Engineer: The site on this Lonepinella quercetin dioxygenase-like cupin family protein mixes hydrophobic strands with polar, often basic loops. How does a nanobody cover the one while satisfying the other?

The target is: MKKVLSLLAITTFALAHQAIAQESSPTTVKIETGTQAGKVLTEKGRVFVNQSGTVVHGFFKAGDKMKRHNHDGYELFFTVLKGKANIVLDDKETHPINAGEILYFNGKHFINADFPEETEVLISLIKE

The starting binder is: EVQLVESGGGLVQAGGSLRLSCVASGITDSLFPMAWYRQPPGNERDWVATILADRTSYADSVKGRFTVSRDNAKNTLYLQMNSLEPEDTATYYCWDMSDFIWGQGTLVTVSS

Here is the predicted structure of the unmutated complex.
């Protein structure tokens, strides 16, 4: 829930600076299909965002590491499309994930990972 | 090629404030999950904050003092740091999960 008072702290009286720092810019990322019903996505990054969730198309080089963090308020589905991800949850629960496999976890948990080979992933983050 | 450039670091006295910026540039302006990490002198990089869409999360040590935000039109991630303590002294890095890219870092020194 977002209150008008917290928005006022960033809006009118310091709009140019606080609006940039505190502005909740539209975070919706729509997929432009033009006149077609669908589109094949090859782009990397956060390819879809709305109020229900986010889809990330990620690429890692062999030896890359994802440092420890979490995504509180989301359900995560970490899919390996190519390669391998060695995922660790909460510093102790290890999950090697191969191509074609999906790891589910709640975003309150901390994740870190390593990628022993070139790895392509699809990460779906669904709001709770 | 995505490039991340941090700025806004400097020397500040305890109790002070700084705002860090991370400008993302590259061929894909697709939005990506972004995070701030920091590396205190002689230590490993530690997680500070994550922003994804309208949700944020913070390390316990900075909760209530630091605020992460972003301006998608400028491909810029911000870290507002208030009530700074000497323990906040570190090189601050932003991170792009989708490309596994780090910036060069910006040094924050908090003196007592």
């Amino acid at each position: 829930m977002k209150k008008v008072l917290s928005l006022l702290a960033i809006t009118t009286f310091a709009l140019a600076h606080q609006a940039i720092a505190q502005e909740s810019s539209p975070t919706t990322v729509k997929i432009e299909t033009g006149t077609q019903a669908g589109k094949v996505l090859t782009e990397k990054g956060r390819v879809f965002v709305n109020q229900s969730g986010t889809v990330v198309h990620g690429f890692f080089k062999a030896g890359d590491k994802m440092k420890r963090h979490n995504h509180d308020g989301y359900e995560l589905f970490f899919t390996v499309l190519k390669g391998k991800a060695n995922i660790v949850l909460d510093d102790k629960e290890t999950h090697p994930i191969n191509a074609g496999e999906i790891l589910y976890f709640n975003g309150k948990h901390f994740i870190n990972a390593d990628f022993p080979e070139e790895t392509e992933v699809l990460i779906s983050l669904i709001k709770e | 090629e995505v490039q991340l450039v941090e700025s806004g670091g400097g020397l500040v006295q305890a109790g002070g404030s700084l705002r860090l910026s991370c400008v993302a540039s590259g061929i894909t302006d697709s939005l990506f999950p972004m995070a701030w990490y920091r590396q205190p002198p002689g230590n490993e990089r530690d997680w500070v904050a994550t922003i994804l869409a309208d949700r944020t999360s913070y390390a316990d040590s900075v909760k209530g003092r630091f605020t992460v935000s972003r301006d998608n039109a400028k491909n810029t991630l911000y870290l507002q740091m208030n009530s700074l303590e000497p323990e906040d002294t570190a090189t601050y890095y932003c991170w792009d999960m989708s490309d596994f890219i780090w910036g060069q870092g910006t040094l924050v020194t908090v003196s007592s």

Analyst: All structures and binding effects here are predictions from modelled interfaces, not measurements. Numbering runs sequentially along each chain, and the baseline is the best design so far.

Engineer: Binder CDR1 residues L31 and P33 graze target R46, and G45 and H71 respectively. Do L31R and P33K increase binding, decrease it or leave it unchanged?

Analyst: Predicted binding decreases sharply, with no reliable pose. Two new positive charges may be repelled by target R46.

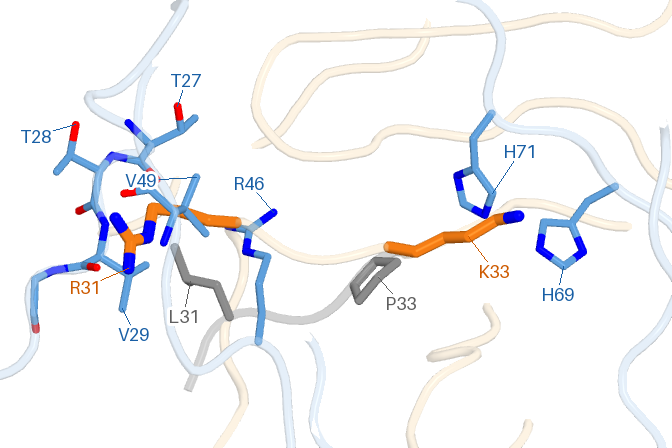
L31R and P33K overlaid on the earlier pose near target R46 and H71, with old side chains gray, new ones orange and target residues blue. Here and below, any dashes link polar atoms that lie close in one sampled model; the text follows the consensus of the predictions, so the two can differ.

Engineer: In CDR3, binder D99 forms a salt bridge with target K44. Does D99Y help, hurt or do neither?

Analyst: It is predicted to help, and joins the baseline. The tyrosine lies against target K44 and G45, the pose shifts, and binder T50 gains a hydrogen bond to the target N70 backbone. Broader packing may outweigh the lost salt bridge.

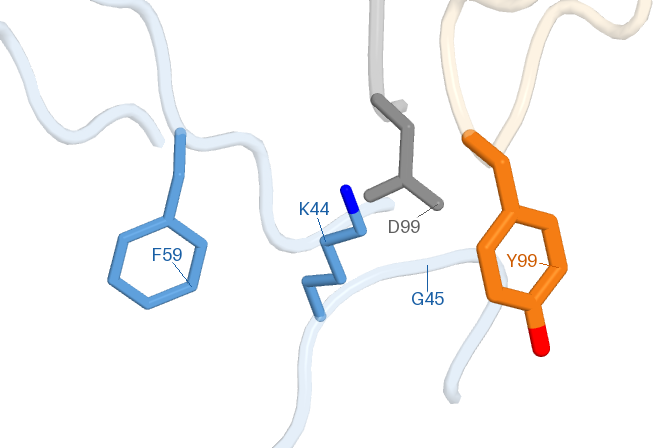
D99Y beside target K44 and G45.

Engineer: In CDR2, binder L52 contacts target T54, Y74 and L125, while binder R55 hydrogen-bonds to the target G73 backbone. Does L52V with R55F at least match the baseline?

Analyst: No, it is predicted to fall far short, without a dependable pose. Phenylalanine cannot supply that bond and valine has less reach, so both may contribute.

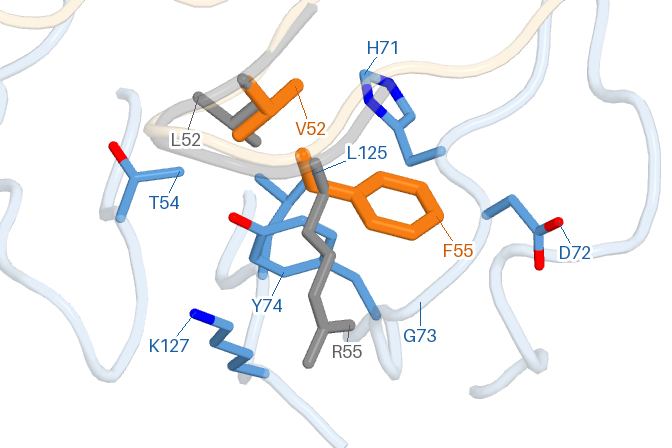
L52V and R55F overlaid on the earlier pose near target G73, Y74 and L125.

Engineer: Binder D54 makes a salt bridge with target K127. Would L52V with D54P bind better or worse?

Analyst: Worse, by prediction. Valine loses target T54, and proline gives up the salt bridge and only brushes target Y74. Either loss could matter.

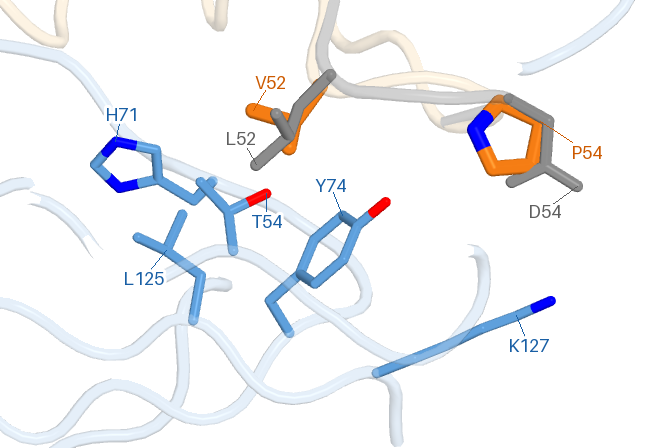
L52V and D54P near target T54, Y74 and K127.

Engineer: How does L52V alone, shortening that same leucine, change engagement?

Analyst: It weakens predicted engagement. Valine keeps target Y74 and L125 but misses T54, suggesting it underfills the space. The larger drop with R55F implicates that substitution too.

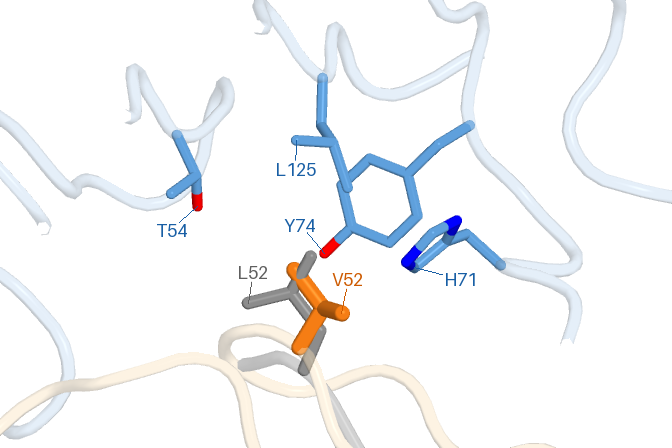
L52V among target T54, Y74 and L125.

Engineer: Does L52W, facing the same target residues, compromise binding?

Analyst: Yes, severely in the prediction, and no credible pose emerges. The indole is probably too bulky for this space.

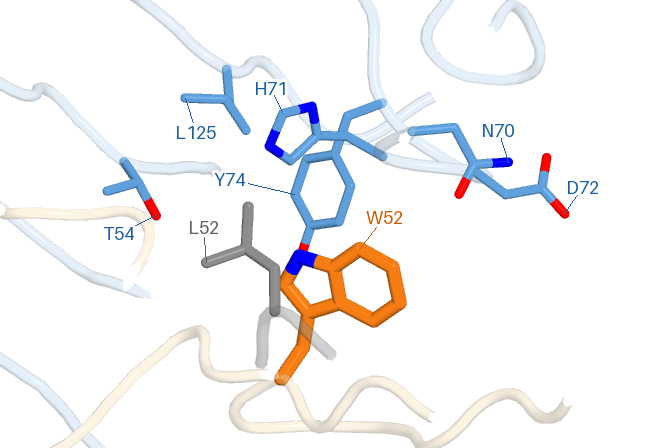
L52W near target T54, H71, Y74 and L125.

Engineer: Binder T28 in CDR1 has no stable contact, and A53 in CDR2 grazes target Y74. How would you classify T28D with A53G?

Analyst: Predicted binding increases, and both enter the baseline. The aspartate makes no steady contact, glycine skims target S24 and Y74, and binder M97 now meets target L125. Glycine might let the loop settle, but the contacts don't establish which substitution helps.

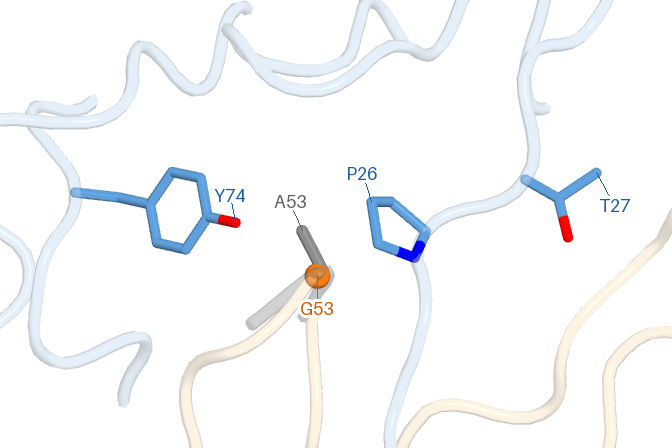
A53G near target P26, T27 and Y74.

Engineer: Binder T50 in CDR2 hydrogen-bonds to the target N70 backbone. How do you rate T50L?

Analyst: It is predicted to hurt badly, leaving no trustworthy pose. Leucine removes the hydroxyl and may crowd the target loop.

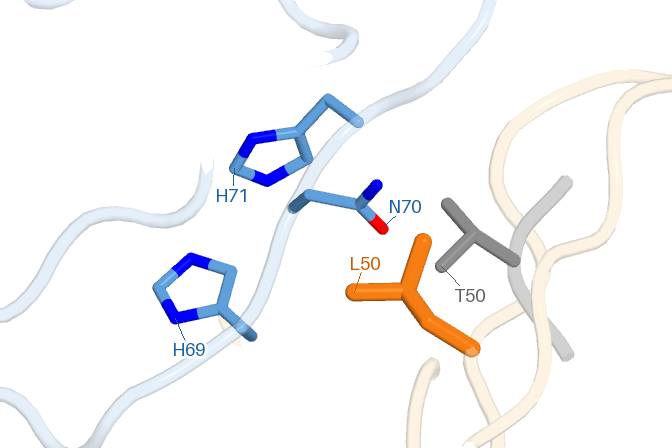
T50L beside target H69, N70 and H71.

Engineer: D54V replaces the binder's partner for target K127. Does it clear the bar the baseline sets?

Analyst: No, predicted binding falls far short. Valine touches target P26, but the salt bridge disappears, as does binder R55's bond to target G73. The aspartate may also hold its neighbor in position.

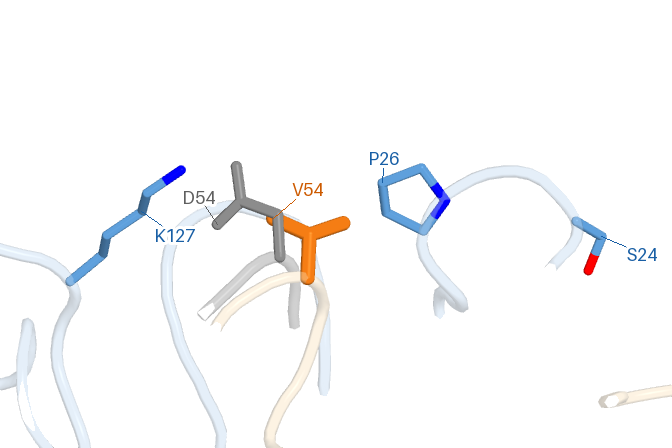
D54V near target S24, P26 and K127.

Engineer: Besides that bond, binder R55 rests against target Y74 and K127. If I order R55T, should I expect better or worse binding?

Analyst: Expect worse. Threonine retains only target Y74, and binder F32 loses its backbone hydrogen bond to target R46. Arginine's reach seems worth the nearby like charge of target K127.

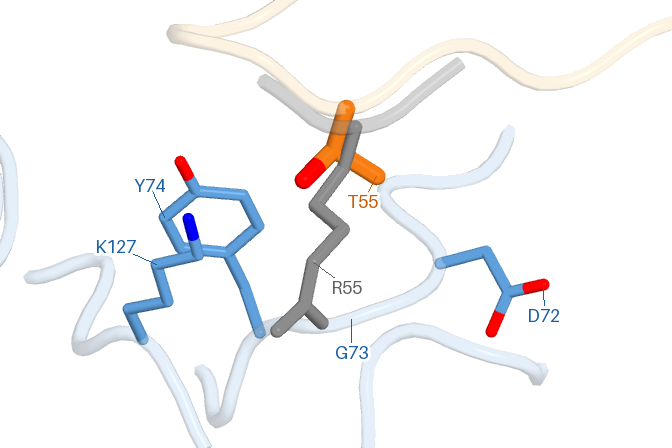
R55T near target G73, Y74 and K127.

Engineer: Binder S98 in CDR3 touches target G45 and hydrogen-bonds to target R46. What does S98L do to engagement?

Analyst: Modelled engagement weakens. Leucine touches both residues without the hydrogen bond, the pose shifts, and binder F100 leaves target V56. The added bulk apparently doesn't repay those losses.

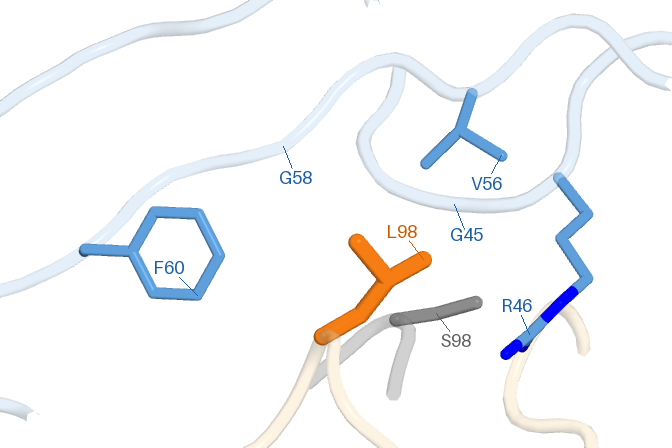
S98L near target G45, R46 and V56, with the old binder overlaid on the new pose.

Engineer: Binder F32 in CDR1 contacts target T27 and R46, and binder S57 in CDR2 hydrogen-bonds to target N70. Do F32Y and S57D compromise binding?

Analyst: Yes, the predicted loss is large, with no reliable pose. The added hydroxyl may not fit, or aspartate may disrupt the bond to target N70; this step cannot separate them.

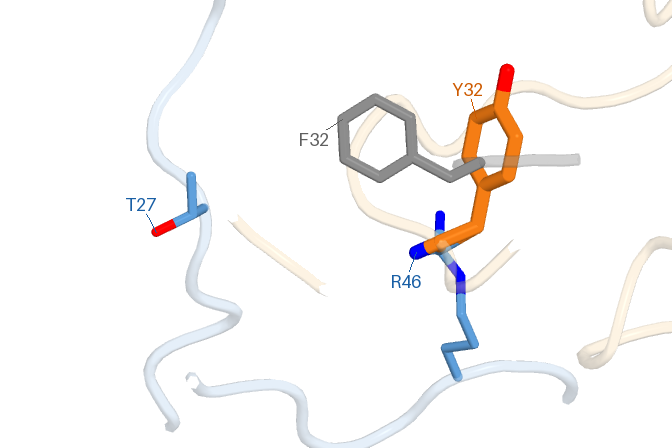
F32Y beside target T27 and R46.

Engineer: Binder I27 in CDR1 lacks steady contacts, while L52 still meets target T54, Y74 and L125. Is binding increased, decreased or unchanged with I27L and L52I?

Analyst: Increased, as computed, and both join the baseline. Binder L27 still makes no steady contact, while I52 trades target T54 for H71. The pose shifts, bringing binder F32, R55 and S98 against target T54, G73 and V56 respectively, though binder M97 leaves target L125. Isoleucine's shape plausibly drives this, but its effect isn't isolated.

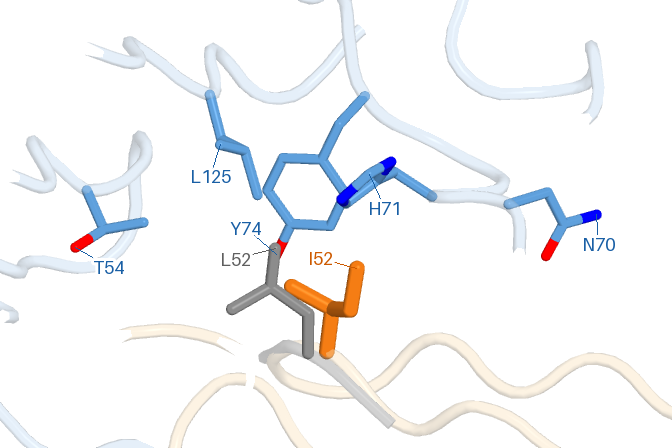
L52I among target T54, H71, Y74 and L125.

Engineer: Binder I52 now sits against target H71, Y74 and L125. Is I52H helpful, harmful or neutral?

Analyst: Harmful, in the prediction. Histidine hydrogen-bonds to target T54, and in the shifted pose binder D28 pairs with target R46. However, binder F32 loses its backbone bond, and binder R55 and S98 lose their new packing. A polar ring may seat the loops less well.

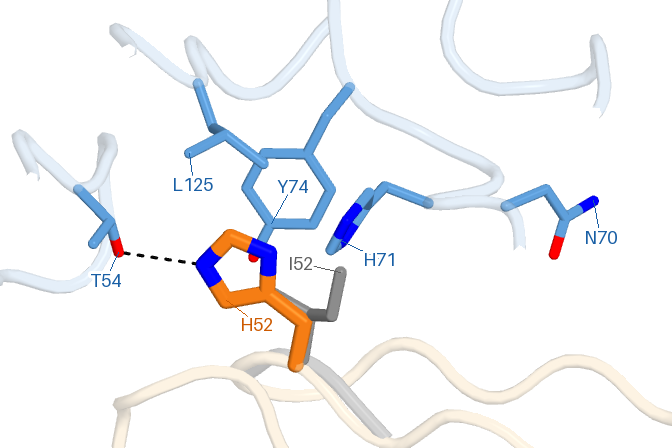
I52H among target T54, H71, Y74 and L125.

Engineer: Binder P33 now brushes target L125, which binder I52 also contacts. Is P33S with I52M at least as good as the baseline?

Analyst: Yes, predicted binding roughly matches it, so the baseline stays. Serine grazes target R46, and methionine keeps isoleucine's packing partners. Backbone bonds to target Y74 and R46 go, perhaps offset by a new salt bridge from binder R55 to target D72.

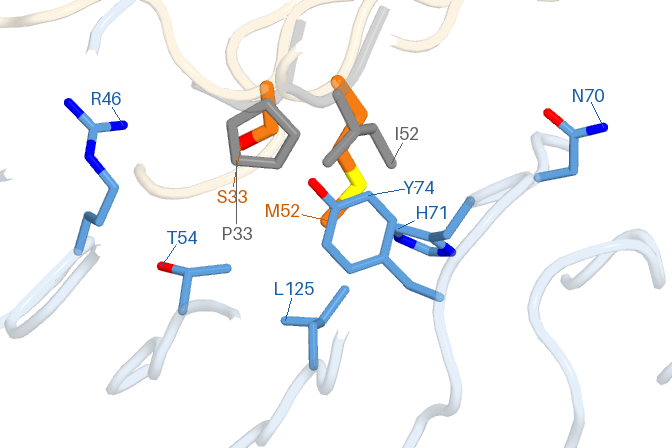
P33S and I52M near target R46, H71, Y74 and L125.

Engineer: Binder F32 now lies against target R46, V49 and T54, and binder S57 still bonds to target N70. Would F32Y with S57F bind better or worse?

Analyst: Far worse, by prediction, with no convincing pose. Phenylalanine cannot replace serine's hydrogen bond, and tyrosine may bury an unpaired hydroxyl. Neither is tested alone.

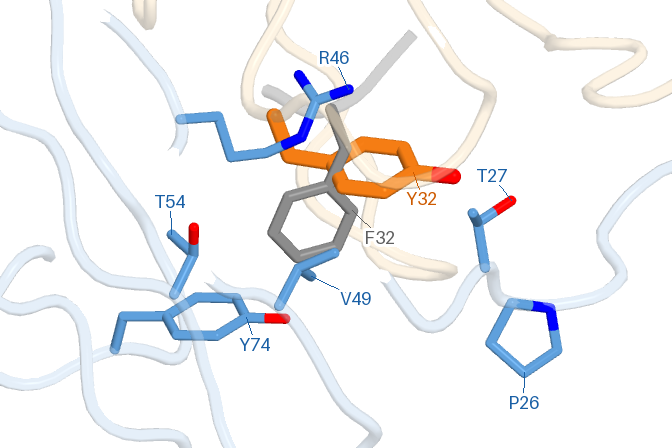
F32Y overlaid on the earlier pose near target R46, V49 and T54.

Engineer: Binder I52 contacts target H71, Y74 and L125, and binder S98 contacts target G45, R46 and V56. How would I52F with S98R change engagement?

Analyst: Predicted engagement weakens greatly, and the pose is uncertain. The rigid ring may crowd its neighbors, and arginine may be repelled by target R46.

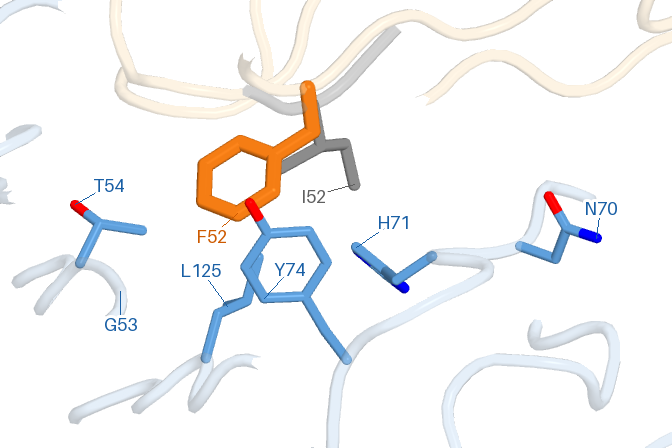
I52F overlaid on the earlier pose near target H71, Y74 and L125.

Engineer: Which design comes out best overall?

Analyst: The one carrying I27L, T28D, L52I, A53G and D99Y. It is predicted to bind far better than the start, with a confidently modelled interface.

Its sequence is: EVQLVESGGGLVQAGGSLRLSCVASGLDDSLFPMAWYRQPPGNERDWVATIIGDRTSYADSVKGRFTVSRDNAKNTLYLQMNSLEPEDTATYYCWDMSYFIWGQGTLVTVSS

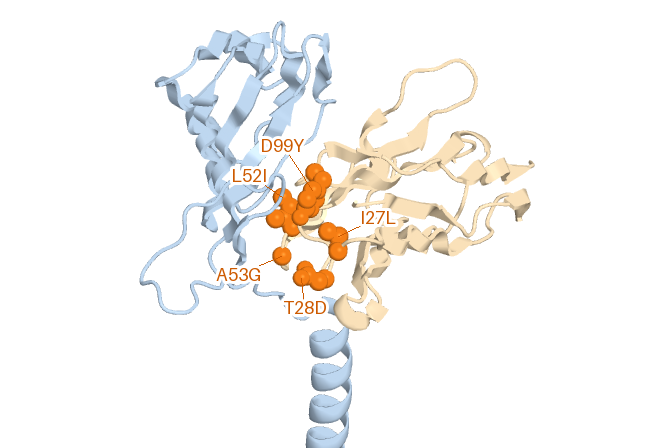
The final complex, with the target pale blue, the binder pale orange and substituted side chains as orange spheres.

Engineer: So what does this target want from a binder?

Analyst: In CDR2, the predictions favor a medium-sized, nonaromatic hydrophobe such as isoleucine at 52, against target H71, Y74 and L125. Around it they favor aspartate at 54 for target K127, arginine at 55 for target G73, and small hydroxyl side chains at 50 and probably 57, near target N70.

In CDR3, they favor serine at 98 and tyrosine at 99 along target K44 to R46. The binder's aromatic F32, W95 and F100 cover target V49, M66 and F60 respectively, and its framework Y37, R45, W47 and W102 line target K67 to N70, though no step isolates these binder residues.

The predictions argue against valine or aromatic rings at binder position 52, against hydrophobic replacements for the polar side chains at 50, 54, 55 and 98, and, more tentatively, against added positive charge near target R46.